# Mutating a nanobody against CDP-diacylglycerol--glycerol-3-phosphate 3-phosphatidyltransferase

The target, from Pseudomonadota: MGDPKSMSDDQFLAAFLDSSMPPAGFDHLGHMRAAWLLLQRRPFEDAVAETCNAIARLATRLGVPEKYNRTLSEALVRLMAHGGASNRALSWPDFLAANADLVGDARRVLVRHYSDETLYSEAARECFTAPDRQPLPL

The starting nanobody: QLQLVESGGGLVQAGGSLRLSCTASGSAYFMGWFRQGPGKEREFVASIILSSGKTYYADSVKGRFTISRDNAKNTLYLQMNSLKSEDTAVYYCAAFNLRYSGLSVFHWGKGTRVTVSS

Co-folded model of the target and the binder:
């Protein structure tokens, strides 16, 4: 049985995309790793859509579809891209160090762009909603 | 449990310099500095990967601040030069462990206050 943190990049991404990822891989760092891998391998808008769709499918598979929030998921991917996730010169560990705020303080980053009322609205959960505060950088 | 002890904060005139220190009780994958100014959200300042020494900086501090580490003393430094009033903040040391067993923990120090006066 594969521990998500011991999976190779190819194993991790395959499990994420086909919804076979165990619950241990469905956390903040796991979402970031999937987004990072897709941003490395796909055109930007495709990486955004594919990441968000995979998160939604995996949340449904794991019995927690109500945890999916399209706006939150897409904002994270866009912030990661701004932080250099598409830059192939940054390894996964280097990307994490360069974006320590997204790793350890993501809530603080998101509040610069969204009020709670907007981010957790029913509309925002279902469809990407533009920030009601500062614009996202991408 | 990884423990982080900051020191070196104080009052300094604009244009001046100050060096912050953070002693870590154990190992980390990367360490860094964050800050929270009056009425603002906490923000990233700088980080360093402990094994390679590679560093990253927020745009607002590039060229003025230097993060470094003394491996023998297990101590992280932030050299702050050309200080501005907007650098006034509580500065937090932080450390991230990416453990082989899959445990990842982000640790925070208690902070040290820096006040830049005109």
């Amino acid at each position: 049985m594969g521990d998500p943190k011991s999976m190779s990049d190819d194993q991790f991404l395959a499990a994420f995309l086909d919804s076979s990822m165990p619950p241990a891989g469905f956390d903040h760092l796991g979402h970031m790793r999937a987004a990072w891998l897709l941003l490395q391998r796909r055109p930007f808008e495709d990486a955004v859509a594919e990441t968000c769709n995979a998160i939604a499918r995996l949340a449904t598979r794991l019995g927690v579809p109500e945890k999916y929030n399209r706006t939150l998921s897409e904002a994270l991917v866009r912030l990661m891209a701004h932080g250099g996730a598409s830059n192939r010169a940054l390894s996964w560990p280097d990307f994490l160090a360069a974006n320590a705020d997204l790793v350890g303080d993501a809530r603080r980053v998101l509040v610069r762009h969204y009020s709670d009322e907007t981010l957790y609205s029913e509309a925002a959960r279902e469809c990407f909603t533009a920030p009601d505060r500062q614009p996202l950088p991408l | 449990q990884l423990q982080l002890v900051e020191s070196g904060g104080g009052l300094v005139q604009a244009g001046g310099s100050l060096r912050l220190s953070c002693t870590a009780s154990g190992s980390a994958y990367f360490m860094g500095w964050f800050r929270q100014g009056p009425g603002k959200e906490r923000e990233f300042v700088a980080s360093i990967i402990l094994s390679s020494g590679k560093t990253y900086y927020a745009d607002s501090v590039k060229g003025r601040f230097t993060i470094s580490r003394d491996n023998a003393k297990n101590t992280l430094y932030l050299q702050m030069n050309s200080l501005k009033s907007e650098d006034t903040a509580v500065y937090y040391c932080a450390a991230f462990n990416l453990r082989y067993s899959g445990l990842s923990v982000f640790h925070w120090g208690k902070g040290t206050r820096v006040t830049v006066s005109s």

Numbering runs sequentially along each chain, without an antibody scheme. All structures and binding effects are computed, and none is measured.

The site centers on a helical stretch of the target, where Leu96, Ala97, Ala100 and Val103 offer a nonpolar surface to the nanobody's phenylalanines. Nearby, target Arg108 and Asp105 form salt bridges with nanobody Glu41 and Arg42. Each variant is built on and compared with the running best, initially the starting nanobody.

## V105L

Nanobody Val105 has no steady target contact. With leucine, the design is predicted to bind more weakly, so valine stays. Leu105 only grazes target His28, Leu29 and Val103, perhaps adding bulk without a snug fit in this background.

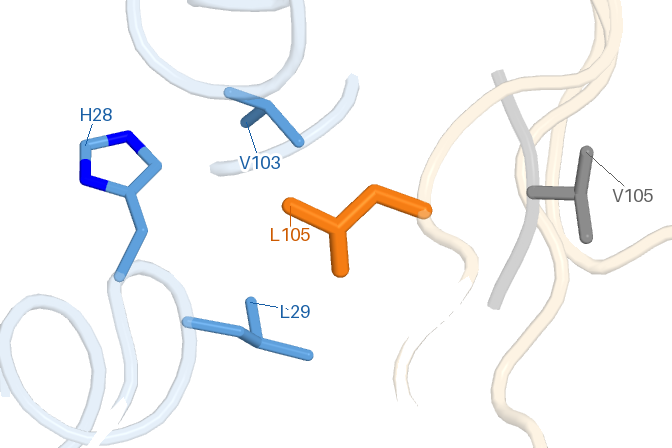
V105L beside target His28, Leu29 and Val103, with the old side chain gray, the new one orange and target residues blue. Each close-up shows one of several predicted models, with close polar atoms joined by dashes; a bond that most other predictions lack is treated as absent in the text.

## F106L

Nanobody Phe106 rests against target Ala100, Val103 and Gly104. The calculation strongly disfavors leucine and cannot place the nanobody reliably. Hydrophobicity alone apparently does not replace the ring.

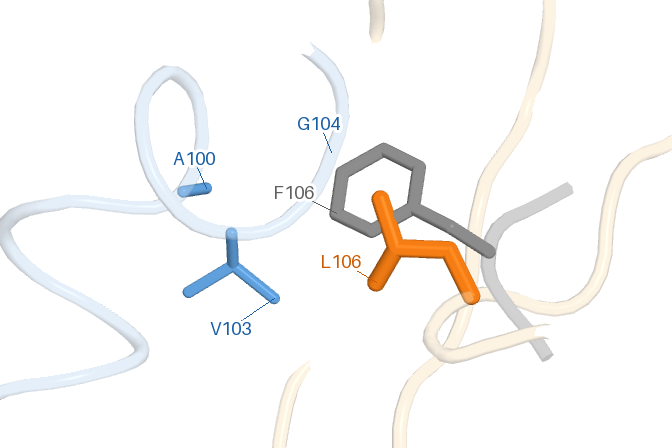
F106L with target Ala100, Val103 and Gly104.

## Y29E/Y56A/F106M

Besides Phe106, this variant replaces Tyr29, which touches target Pro93, and Tyr56, which covers target Asp94, Ala97 and Ala98. It is predicted to bind much more weakly, with no dependable arrangement. Losing three contacting rings may remove too much packing.

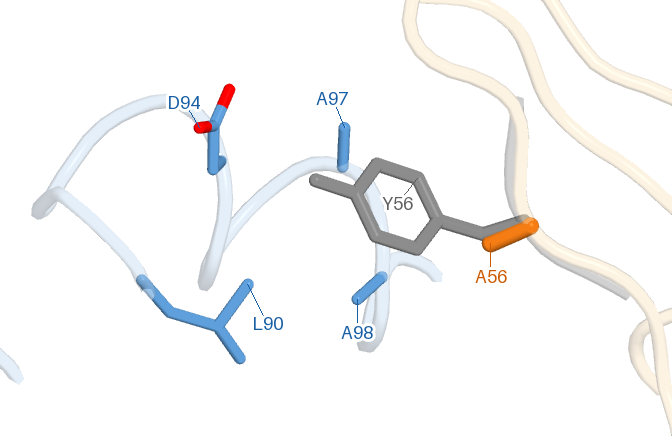
Y56A, overlaid on the earlier pose, with target Leu90, Asp94, Ala97 and Ala98.

## S47I/Y56K

Nanobody Ser47 hydrogen-bonds to the backbone of target Ala97, a residue Tyr56 also contacts. Mutating both is predicted to be very harmful, and the pose becomes uncertain. Isoleucine lacks the hydroxyl and lysine the flat ring; either loss could matter.

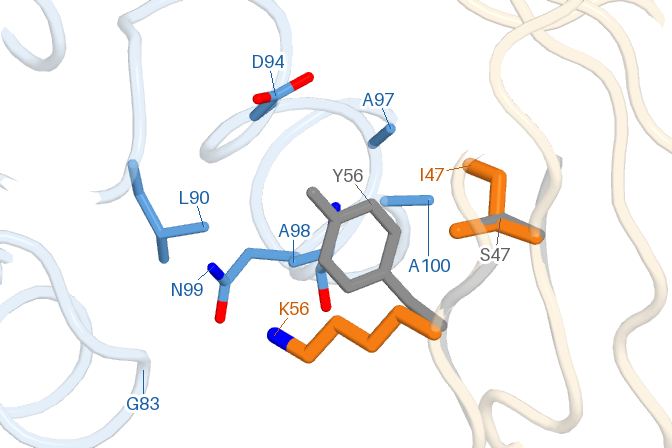
S47I/Y56K, overlaid on the earlier pose, near target Asp94, Ala97, Ala98 and Ala100.

## F30W/G102Q

Nanobody Phe30 sits on target Leu96, Ala97 and Ala100, while the Gly102 backbone hydrogen-bonds to target Lys5. The variant is strongly disfavored by the calculation, and no trustworthy complex emerges. Tryptophan may be too large, or the loop may need glycine's flexibility.

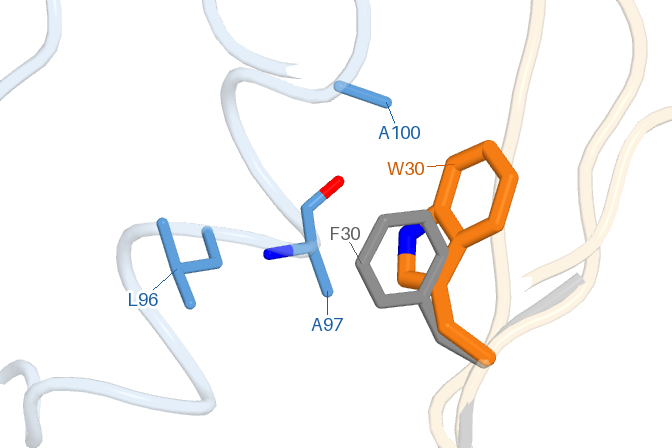
F30W, overlaid on the earlier pose, with target Leu96, Ala97 and Ala100.

## L98Y

Nanobody Leu98 just brushes target Leu29. The tyrosine variant is predicted to bind more tightly and replaces the starting design as the running best. Tyr98 lies against target Leu29 and Trp92, although nanobody Tyr29 loses target Pro93. The longer, flatter side chain probably reaches surface that leucine misses.

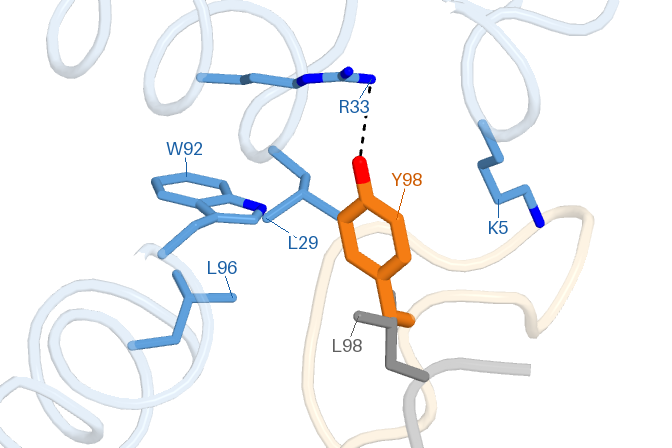
L98Y among target Lys5, Leu29, Arg33, Trp92 and Leu96.

## S51D/T55A

Neither Ser51 nor Thr55 of the nanobody contacts the target consistently. The pair of mutations is predicted to be helpful and is carried forward. The new residues make no steady contact either. Nanobody Tyr29 regains target Pro93, but the contacts offer no direct explanation.

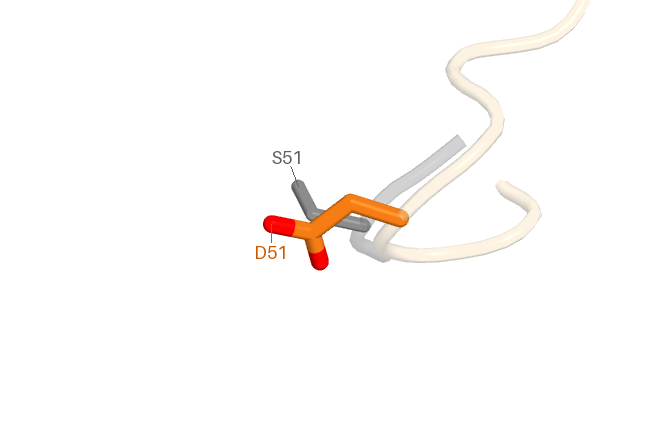
S51D, with no target residue close enough to draw.

## F106Y

In the running best, Phe106 contacts target Val103 and Gly104. Adding a hydroxyl is predicted to be very harmful. Tyr106 keeps both contacts and hydrogen-bonds to the backbone of target Ala100, while nanobody Val105 gains target Val103. However, nanobody Ser104 and Trp108 lose target Leu29 and Asp105, respectively. The new bond may not repay the cost of burying a hydroxyl and shifting neighbors.

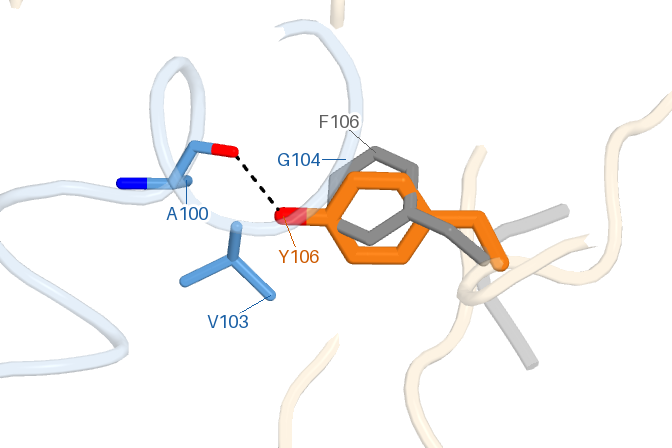
F106Y with target Ala100, Val103 and Gly104.

## Y29D/V105L/F106S

Nanobody Tyr29 touches target Pro93, Val105 has no steady partner, and Phe106 meets target Val103 and Gly104. This combination is predicted to bind much more tightly and becomes the running best.

Leu105 now nestles against target Leu29 and Val103, Ser106 skims target Gly104, and Asp29 has no lasting contact. Nanobody Phe96 trades target Leu29 for Ala100, Tyr98 gains target Pro93 while losing target Lys5 and a hydrogen bond to target Trp92, and Arg42 gains target Arg108.

Since V105L alone was disfavored in the starting design, shrinking position 106 plausibly lets leucine settle in. No variant separates this from the effect of Y29D.

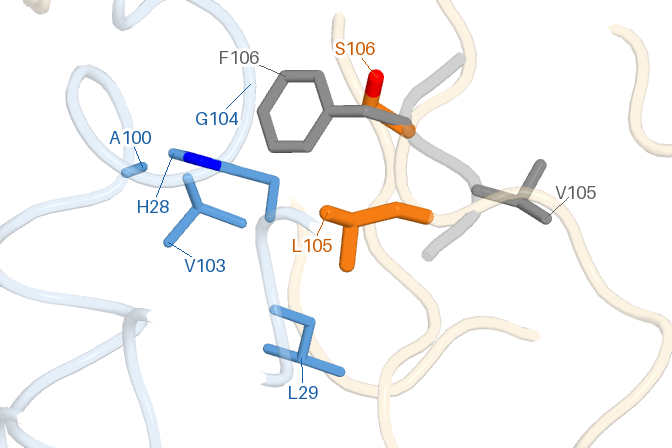
F106S and V105L with target His28, Leu29, Ala100, Val103 and Gly104.

## S47M/Y98I

Nanobody Ser47 bonds to the target Ala97 backbone, and Tyr98 now spans target Leu29, Pro93 and Leu96. The calculation strongly disfavors these mutations and leaves the placement unresolved. Methionine cannot donate serine's hydrogen bond, and isoleucine probably lacks tyrosine's reach.

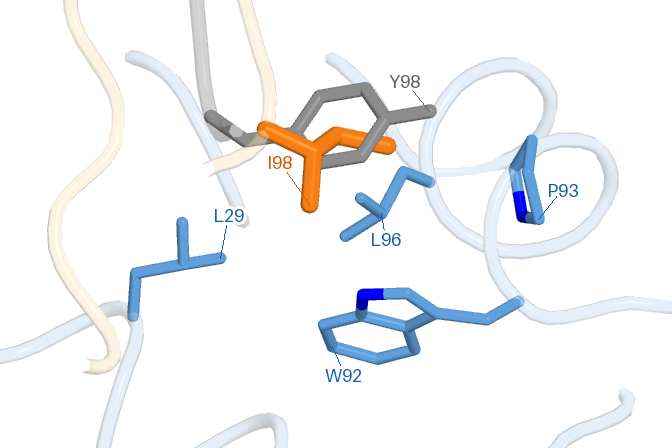
Y98I with target Leu29, Trp92, Pro93 and Leu96.

## S47F/I49F/Y98I

The same two positions change along with nanobody Ile49, which contacts target Asp94 and Ala97. Much weaker binding is predicted, again without a reliable pose. Two new rings may crowd the target helix, though the shared Y98I could account for both results.

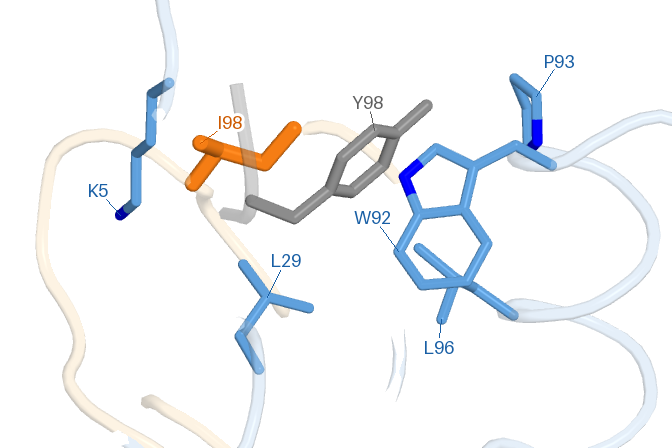
Y98I, overlaid on the earlier pose, near target Leu29, Trp92, Pro93 and Leu96.

## Y56W/Y98R/L105P

Nanobody Tyr56 now adds a hydrogen bond with target Asp94 to its packing, while Tyr98 and Leu105 both touch target Leu29. The variant is predicted to bind far more weakly, and its geometry is uncertain. Possible causes include the lost hydroxyl at 56, a charge on nonpolar surface and proline's constraint on the loop.

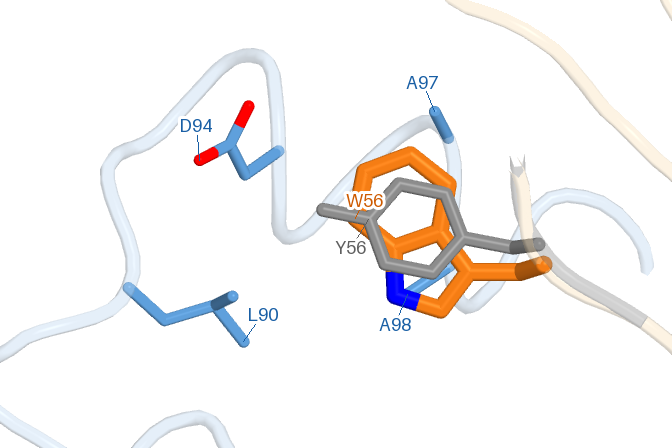
Y56W with target Leu90, Asp94, Ala97 and Ala98.

## F30E/R99A

Nanobody Phe30 covers target Leu96, Ala97 and Ala100, whereas Arg99 scarcely reaches target Lys5. These mutations are predicted to be very harmful, leaving no well-defined pose. Burying glutamate against nonpolar residues seems the likelier cause.

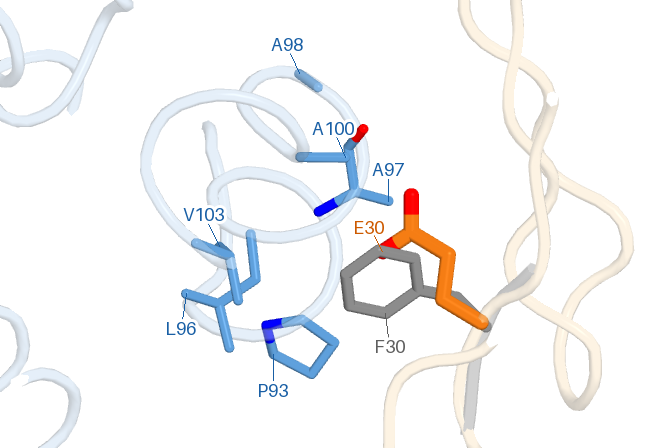
F30E, overlaid on the earlier pose, near target Leu96, Ala97 and Ala100.

## S101F/L103Y/S106T

Nanobody Ser101 hydrogen-bonds to target Asp3, while Leu103 and Ser106 lightly touch target Lys5 and Gly104, respectively. The calculation strongly disfavors the set. Phe101 merely grazes target Asp3 and Lys5, and Tyr103 finds no steady partner. Thr106 presses on target Gly104, which nanobody Trp108 loses, and Arg42 loses its backbone hydrogen bond to target Arg112. The added bulk appears to cost polar contacts for little packing.

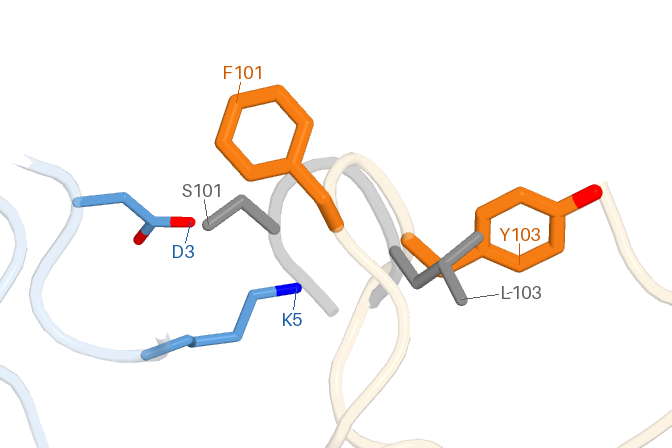
S101F and L103Y with target Asp3 and Lys5.

## F30L/Y98N

Both original rings contact target Leu96 and its neighbors. With smaller residues, the nanobody is predicted to bind much more weakly. Leu30 keeps target Leu96 and Ala97 but loses Ala100, and Asn98 only skims target Lys5, Leu29 and Trp92. Nanobody Glu41, Arg42 and Phe44 also shed contacts. These losses probably outweigh a new salt bridge from nanobody Lys54 to target Asp94.

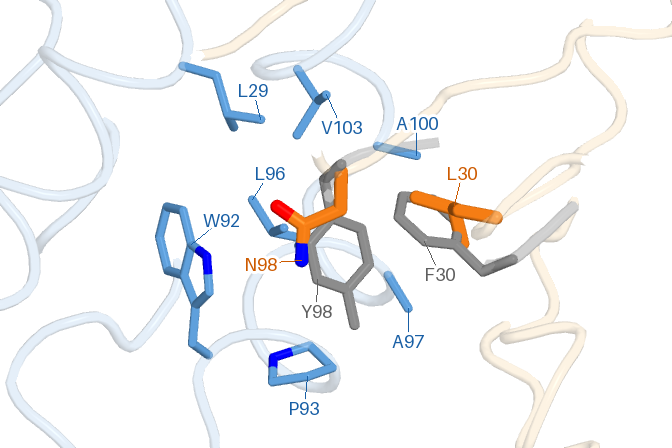
F30L/Y98N near target Leu29, Trp92, Leu96, Ala97 and Ala100.

## R99S/S106N

Nanobody Arg99 and Ser106 make glancing contact with target Lys5 and Gly104, respectively. This variant is strongly disfavored by the calculation. Ser99 brushes target Lys5 and Leu29, Asn106 hydrogen-bonds to the target Gly104 backbone, and nanobody Lys54 pairs with target Asp94. Yet nanobody Tyr98 loses target Leu29, and Tyr100 and Ser101 lose their bonds to target Lys5 and Asp3, suggesting a costly shift of the loop.

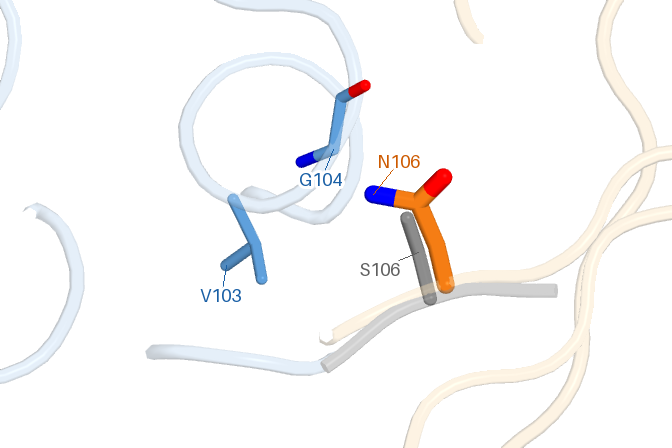
S106N with target Val103 and Gly104.

## The resulting design

The overall best carries Y29D/S51D/T55A/L98Y/V105L/F106S. It is predicted to bind much more tightly than the start, with a confidently modelled interface.

Its sequence: QLQLVESGGGLVQAGGSLRLSCTASGSADFMGWFRQGPGKEREFVASIILDSGKAYYADSVKGRFTISRDNAKNTLYLQMNSLKSEDTAVYYCAAFNYRYSGLSLSHWGKGTRVTVSS

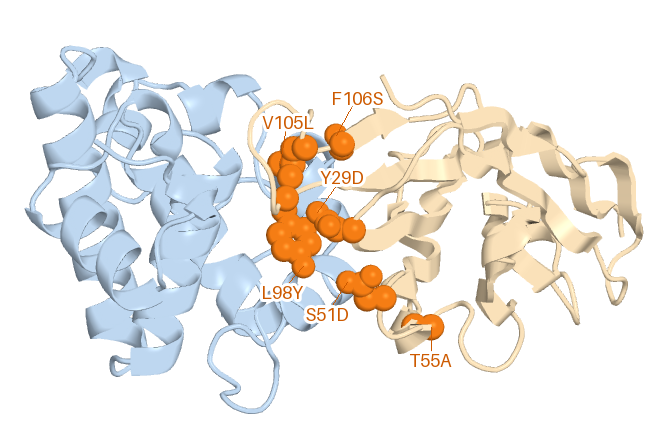
The final complex, with the target pale blue, the nanobody pale orange and mutated side chains as orange spheres.

## What this target wants

The predictions favor broad nonpolar cover of target Leu29 and the Pro93–Val103 stretch, supplied by nanobody Phe30, Phe34, Phe44, Ile49, Tyr56, Phe96, Tyr98 and Leu105. Tyrosine at 98 is the only gain isolated by a single mutation. Leucine at 105 is favored in company with a small serine at 106 and aspartate at 29.

Around this core, the favored design keeps nanobody Ser47, Tyr56, Ser101 and the Tyr100 backbone hydrogen-bonded to target Ala97, Asp94, Asp3 and Lys5, respectively. Nanobody Glu41 and Arg42 complement target Arg108 and Asp105, and nanobody Trp108 covers target Gly104 and Asp105, though these three positions are untested.

The predictions disfavor variants that enlarge nanobody Ser47, replace the rings at 30, 56 or 98, or enlarge Ser106, although this evidence comes from combined mutations. They also argue against gaining a hydrogen bond or salt bridge at the expense of the surrounding fit.